Antibody substitutions against a DUF4314 domain-containing protein

Target, a DUF4314 domain-containing protein: MKPISKERLAHLRKQYPAGARVQLLWMDDMQAPPTGTKGTVWGVDDTGSIMVQWDNGSSLNVVYGIDSCKVIDEKSREEA

Starting antibody Fv, with VH and VL each numbered sequentially: VH: QVQLVQSGAEVKKPGSSVKVSCKASGGTFSNSGVSWVRQAPGQGLEWMGGILTLSRTTNYAQKFQGRVTITADESTSTAYMELSSLRSEDTAVYYCARPDIFTEEISVIWGQGTMVTVSS VL: DIQMTQSPSTLSASVGDRVTITCRASRDIYESLAWYQQKPGKAPKLLIYLADDLKSGVPSRFSGSGSGTEFTLTISSLQPDDFATYYCQQFGSMIDWTFGGGTKVEIK

Predicted structure:
Amino acid sequence: MKPISKERLAHLRKQYPAGARVQLLWMDDMQAPPTGTKGTVWGVDDTGSIMVQWDNGSSLNVVYGIDSCKVIDEKSREEA
Amino acid sequence: QVQLVQSGAEVKKPGSSVKVSCKASGGTFSNSGVSWVRQAPGQGLEWMGGILTLSRTTNYAQKFQGRVTITADESTSTAYMELSSLRSEDTAVYYCARPDIFTEEISVIWGQGTMVTVSS
Amino acid sequence: DIQMTQSPSTLSASVGDRVTITCRASRDIYESLAWYQQKPGKAPKLLIYLADDLKSGVPSRFSGSGSGTEFTLTISSLQPDDFATYYCQQFGSMIDWTFGGGTKVEIK
Repeated sequence: MKPISKERLAHLRKQYPAGARVQLLWMDDMQAPPTGTKGTVWGVDDTGSIMVQWDNGSSLNVVYGIDSCKVIDEKSREEA
Repeated sequence: QVQLVQSGAEVKKPGSSVKVSCKASGGTFSNSGVSWVRQAPGQGLEWMGGILTLSRTTNYAQKFQGRVTITADESTSTAYMELSSLRSEDTAVYYCARPDIFTEEISVIWGQGTMVTVSS
Repeated sequence: DIQMTQSPSTLSASVGDRVTITCRASRDIYESLAWYQQKPGKAPKLLIYLADDLKSGVPSRFSGSGSGTEFTLTISSLQPDDFATYYCQQFGSMIDWTFGGGTKVEIK
């Protein structure tokens, strides 16, 4: 993997600010939450990994270039 | 942009094996999973298994466990599916399929399909 | 393995009809369901993912609904291009897929 550029890292941090709600589209990990799991971003680390607290309890990162998620406009969490 | 190009059609005898290749053209399939799906003539789609190309972790449908082997070669951007102990009911078009992770929606790229005919 | 039961297996309809296809999972798959369209001699085309998210470029007459174990695909007003076979698919991960048996939509 090439190191992430400073320009792309800045773009990711704007796209995925802390508190953003996301939905998992794809993750290359057998321990991944199910596709469609929702979570809350708490940051983007210096490697470009999007740090997410998933609603199912997982804390696996969304690794830029390997995994993917989308930002959603969810106002409230669904009841557990 | 990225295309999946599969190896050509094959005619095989019962009891033999077939190995179908799937090459990413115009890009790479590293950082992605590859699934294999077959479709017998006039029948529905049937998932056979897949591989996570980075970790090389495989998962196979129970029906094919023990007969199918899925591998990937990052240096050539090629995935392979090998099916052993072939029977006439294995006659089908075999597709490789790859999720595209660089979109904000789920997207799947399909190969053109490979016809495998099993006959005596 | 998860079983996906799709109905009907064949459906005859006219242009302009409202068409509904159903899919049932053998266990809770949450929203992890996709709908594909396939025409003869071609690979399947993804229409809807995560039960109700329409792929970009897919006409708005297509819609999906459901969660858990029961899902539907609806074509609000059938067009000539829509005569095809439709498949539901559960996708728990990149490498955990199951297809339904398919629904062939034929011209009446």

All structures and effects on binding described here are computed predictions, not measurements.

1. The starting antibody is the first template. Its VH I101, in CDR-H3, rests against target W26, G65 and I66. What does VH I101V do? Result: The substitution is predicted to improve binding, and this design becomes the template. Valine keeps those contacts and adds target D67, suggesting that a shorter branched side chain settles more closely against this loop.

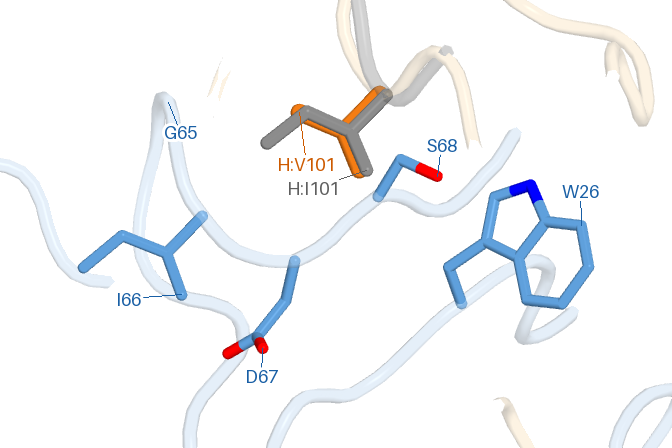
VH I101V beside target W26 and G65 to S68, with the old side chain gray, the new one orange and target residues blue. Only one of the repeated predictions is pictured each time, with dashes for its possible hydrogen bonds; the text goes by what most predictions agree on, which may be fewer bonds.

2. In CDR-H3, VH I106 lies against target L25 and W26, while VH S107 grazes W26. How does VH I106R+S107D fare? Result: It is strongly disfavored by the calculation, and the template stays. No reliable binding arrangement emerges. Placing charges beside a hydrophobic patch is a plausible cause, though neither substitution is tested alone.

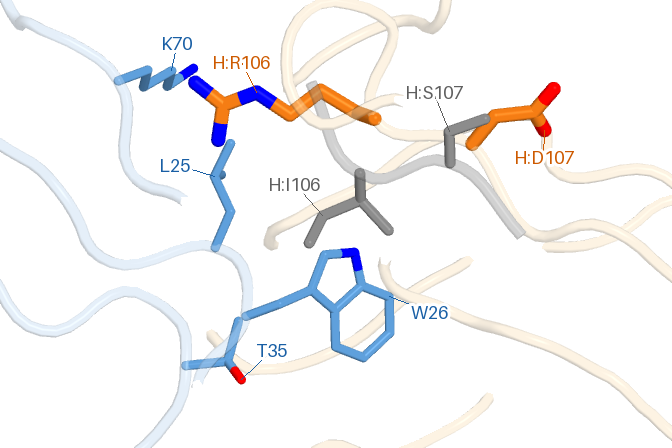
VH I106R+S107D laid onto the template's pose, near target L25, W26, T35 and K70.

3. In CDR-L3, VL F91 leans on target T35, and VL G92 shares a backbone hydrogen bond with it. What follows from VL F91H+G92E? Result: The pair is predicted to boost binding and is carried forward. The existing contacts persist, and the backbones of VL H91 and E92 gain hydrogen bonds to target T35. The loop probably sits better against this threonine, but the credit cannot be divided.

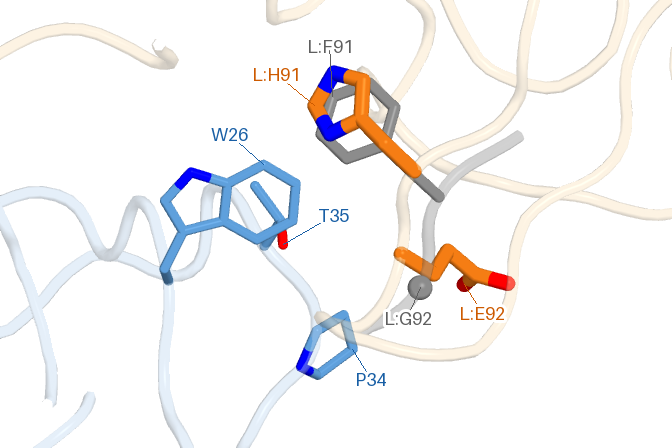
VL F91H+G92E with target W26, P34 and T35.

4. VH L52, in CDR-H2, covers target D28, D29 and M30, and framework residue VL Y49 brushes target L25 and K70. What is the effect of VH L52W + VL Y49E? Result: The design is predicted to impair binding severely and is dropped. The tryptophan meets target M27 and D28 but leaves D29 and M30, while the glutamate only skims L25. Despite some new contacts elsewhere, VH V101 and I106 both lose target W26. The bulky ring may displace the antibody, although the framework charge could also contribute.

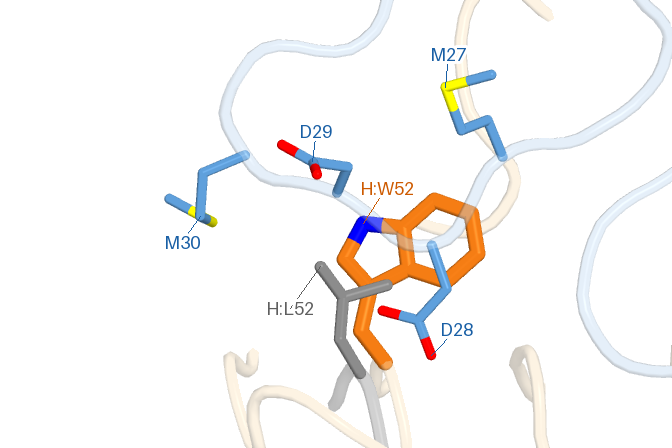
VH L52W with target M27, D28, D29 and M30.

5. VH G33, in CDR-H1, lightly touches target D28, and VH T103 does the same to target L25 and S68. VH I106 still lies on target L25 and W26. What comes of VH G33S+T103V+I106V? Result: The calculation strongly disfavors it, leaving the template unchanged. With no dependable pose, the cause is uncertain. Valine may cover too little of the hydrophobic patch, or serine may crowd a spot suited to glycine.

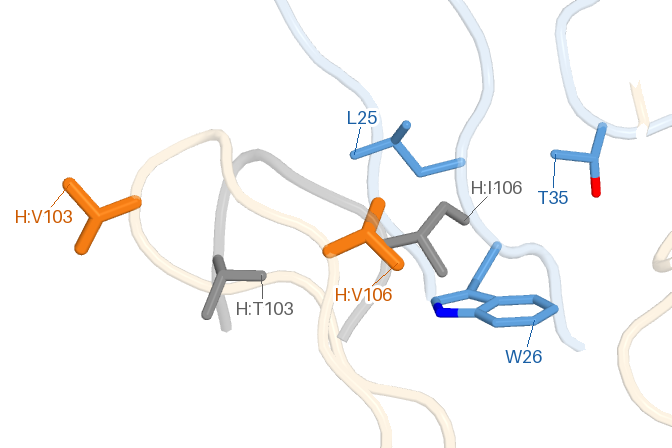
VH T103V+I106V laid onto the template's pose, near target L25, W26 and T35.

6. VH E104 hydrogen-bonds to target Q15 and Y16, VL Y49 brushes target L25 and K70, and VL E92 holds target T35 through its backbone. How does VH E104Q + VL Y49F+E92R compare? Result: It is predicted to diminish binding and is set aside. The glutamine keeps target Y16 and meets K70 but releases Q15. The phenylalanine remains peripheral, and the arginine keeps the T35 bonds while reaching target P34. Elsewhere, VH L52 loses target M30, VH F102 loses Y64 and VL L50 loses G36, so a broader loosening may be responsible.

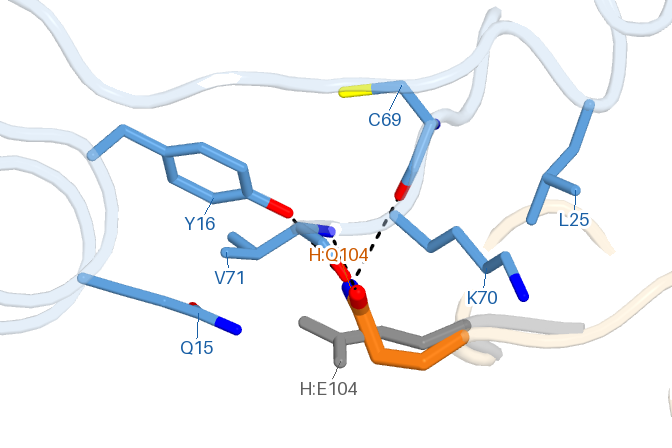
VH E104Q with target Q15, Y16, L25 and K70.

7. VL H91 both touches and hydrogen-bonds to target T35, while VL S93 grazes target W26 and T35. What happens with VL H91Y+S93A? Result: The pair is predicted to impair binding, so the template holds. Tyrosine retains the T35 contacts and reaches target W26, and alanine only skims T35. However, VL L50 loses target T35 and G36, perhaps because the larger ring nudges the neighboring loop away.

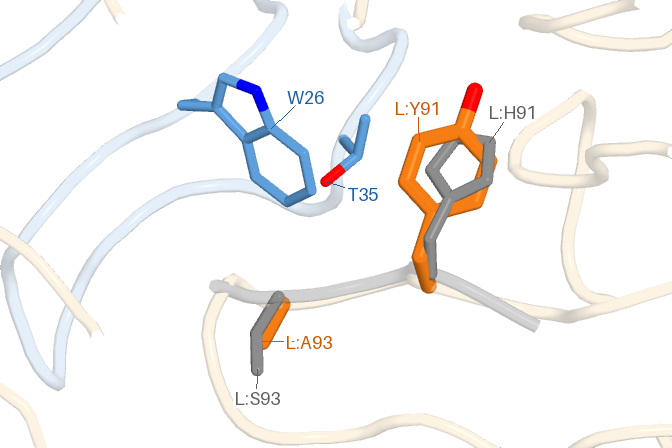
VL H91Y+S93A with target W26 and T35.

8. VH F102 rests on target Y64 and G65, and VL L50, in CDR-L2, sits against target Q23, T35 and G36. What does VH F102M + VL L50Q do? Result: This design is heavily disfavored by the calculation and is discarded. The complex has no trustworthy pose. Giving up a flat ring on one side of the site and a compact hydrophobic group on the other may weaken packing, but their shares are unknown.

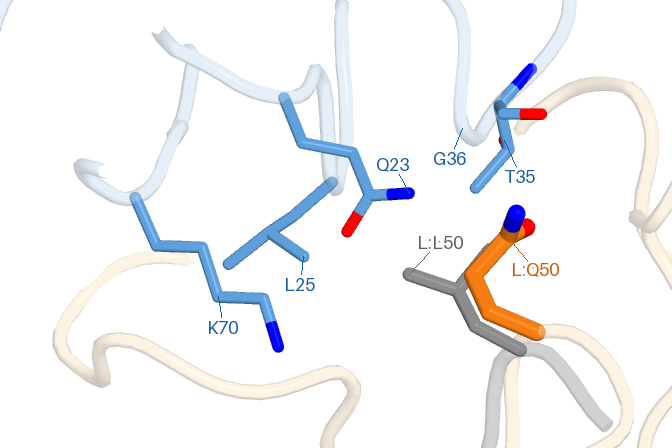
VL L50Q with target Q23, L25, T35, G36 and K70.

9. The template retains VH F102 on target Y64 and G65, VH E104 bonded to target Q15 and Y16, and VL Y49 near target L25 and K70. How does VH F102L+E104G + VL Y49S fare? Result: It is predicted to diminish binding and is not kept. Leucine and serine make no lasting target contact, and glycine only skims target L25 and K70. New contacts form elsewhere, but VH V101 loses target W26, G65 and I66. The phenylalanine may help hold CDR-H3 in place, though this design does not isolate it.

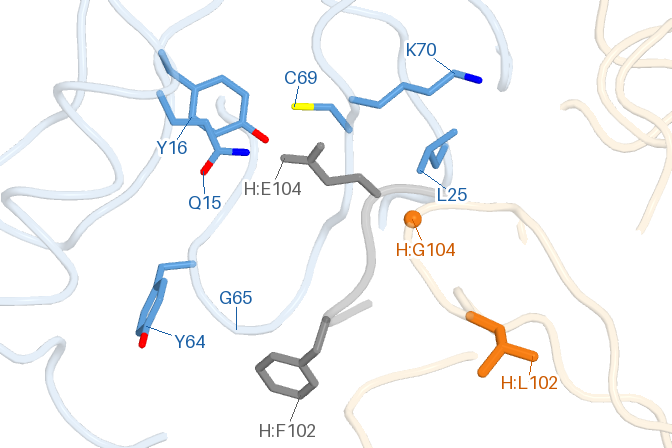
VH F102L+E104G with target Q15, Y16, Y64 and G65.

10. VH T53, in CDR-H2, makes only glancing contact with target D28, and VH I106 lies on target L25 and W26. What follows from VH T53A+I106Y? Result: The calculation favors the pair, giving a new template. Tyrosine spans target L25, W26 and T35, and VH V108 now meets W26. The backbones of VH A53 and L54 hydrogen-bond to target D28. A broad ring likely covers the patch better, while alanine may let CDR-H2 approach the aspartate; either or both could explain the gain.

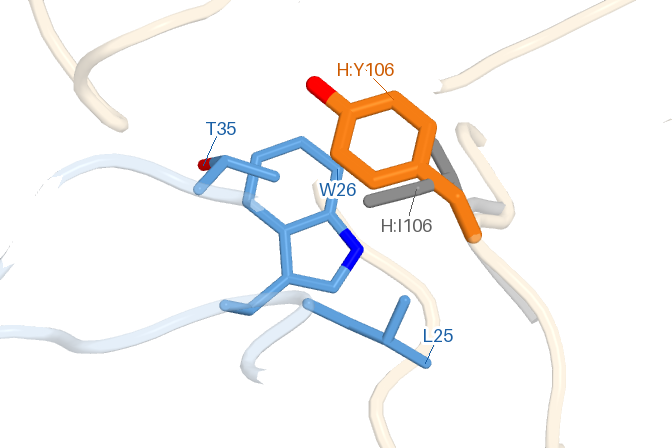
VH I106Y with target L25, W26 and T35.

11. VH T57 touches target M30, and VL S32, in CDR-L1, hydrogen-bonds to the backbone of target T35. What is the effect of VH T57S + VL S32P? Result: Predicted binding is essentially unchanged, and the template is retained. Serine still reaches target M30. Proline replaces the hydrogen bond with packing against T35, while VL H91 loses its own packing there. These exchanges may roughly cancel.

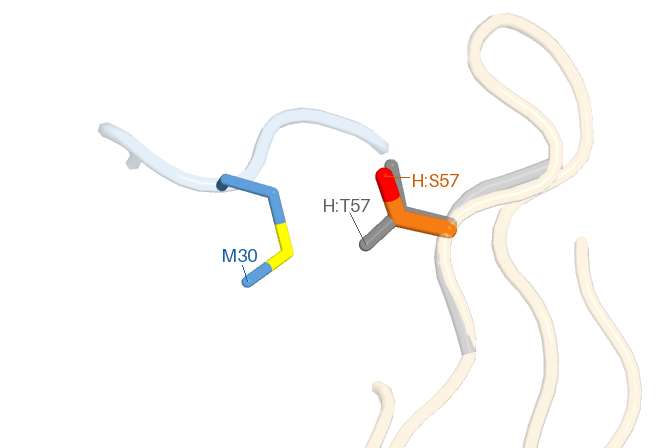
VH T57S with target M30.

12. VH N31, in CDR-H1, contacts target M1. VH L54 touches target I66 and bonds through its backbone to target D28, while VH R56 has no lasting target contact. What comes of VH N31R+L54R+R56E? Result: The design is predicted to improve binding and becomes the template. VH R31 only brushes target G65 and I66, R54 repeats the leucine's contacts, and E56 stays clear. The contacts do not explain the gain, although arginines might suit a surface carrying target D28, D29 and D67.

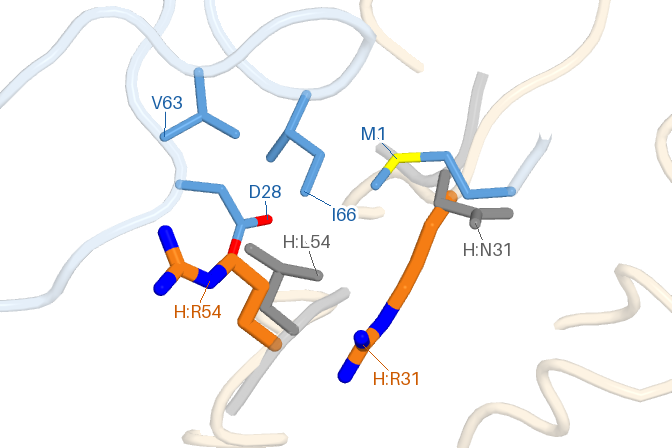
VH N31R+L54R with target M1, D28, V63 and I66.

13. VH V101 nestles against target W26 and G65 to S68, and VL D53, in CDR-L2, forms a salt bridge with target K70. How does VH V101N + VL D53W compare? Result: It is predicted to diminish binding sharply and is rejected. Asparagine trades the valine's packing for a hydrogen bond to the backbone of target G65. Tryptophan lies against K70 but cannot pair with its charge. Contacts from VH G33 to target D28, VH Y106 to T35 and VH S107 to W26 also vanish. Both the lost packing and the lost salt bridge could be costly.

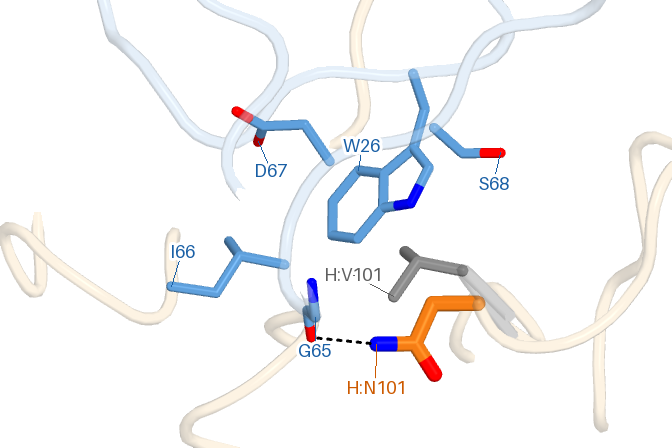
VH V101N with target W26 and G65 to S68.

14. VH R31 brushes target G65 and I66, and VH Y106 spans target L25, W26 and T35. What happens with VH R31L+Y106L? Result: The pair is disfavored by the calculation, so the template stands. VH L31 makes no steady contact, and VH L106 keeps target L25 and W26 but misses T35. The backbones of VH G33, A53 and R54 all release target D28. Leucine may lack the tyrosine's reach, though losing the arginine could matter too.

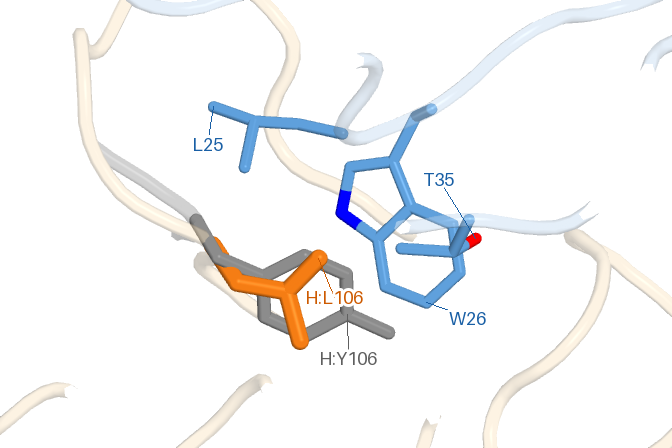
VH Y106L with target L25, W26 and T35.

15. VH E56 makes no steady contact with the target, and VH E104 hydrogen-bonds to target Q15. What does VH E56G+E104G do? Result: The calculation finds little difference, and the template is kept. VH G56 stays clear of the target, while VH G104 gives up the hydrogen bond and only grazes target L25 and K70. That bond therefore seems dispensable, which suggests that the other substitutions matter more in designs 6 and 9.

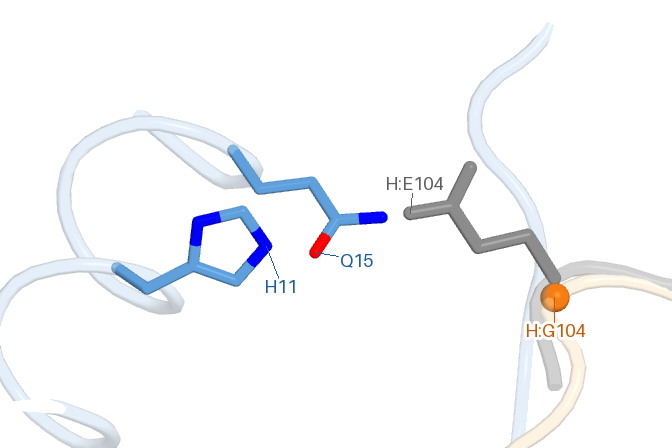
VH E104G with target H11 and Q15.

The best overall is design 12, which carries VH N31R+T53A+L54R+R56E+I101V+I106Y and VL F91H+G92E and is predicted to bind far better than the starting antibody.

Final sequences: VH: QVQLVQSGAEVKKPGSSVKVSCKASGGTFSRSGVSWVRQAPGQGLEWMGGILARSETTNYAQKFQGRVTITADESTSTAYMELSSLRSEDTAVYYCARPDVFTEEYSVIWGQGTMVTVSS VL: DIQMTQSPSTLSASVGDRVTITCRASRDIYESLAWYQQKPGKAPKLLIYLADDLKSGVPSRFSGSGSGTEFTLTISSLQPDDFATYYCQQHESMIDWTFGGGTKVEIK

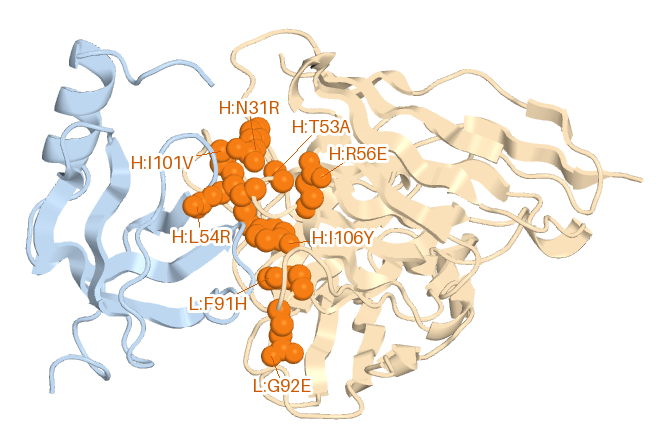
The final complex, with the target pale blue, the antibody pale orange and side chains that differ from the start as orange spheres.

The predictions favor a binder that covers target L25 and W26 with hydrophobic side chains and offers backbone hydrogen bonds to target D28 and T35. Only valine at VH 101, a small branched residue against target W26 and the G65 loop, is tested alone; the other preferences are inferred from combinations. They point to tyrosine at VH 106, phenylalanine at VH 102 against target Y64 and G65, and leucines at VH 52 and VL 50 against target D28 to M30 and Q23, T35 and G36, respectively. Small residues at VH 33 and 53 appear to suit the approach to target D28, with arginines nearby at VH 31 and 54. Histidine and glutamate at VL 91 and 92 suit target T35, and aspartate at VL 53 complements target K70.

VH 56, 57 and 104 and VL 32 appear more tolerant. The predictions argue against charges at VH 106 and 107, polar replacements at VH 101 or VL 50, bulkier rings at VH 52 or VL 91, and giving up the aromatic side chains at VH 102 and 106.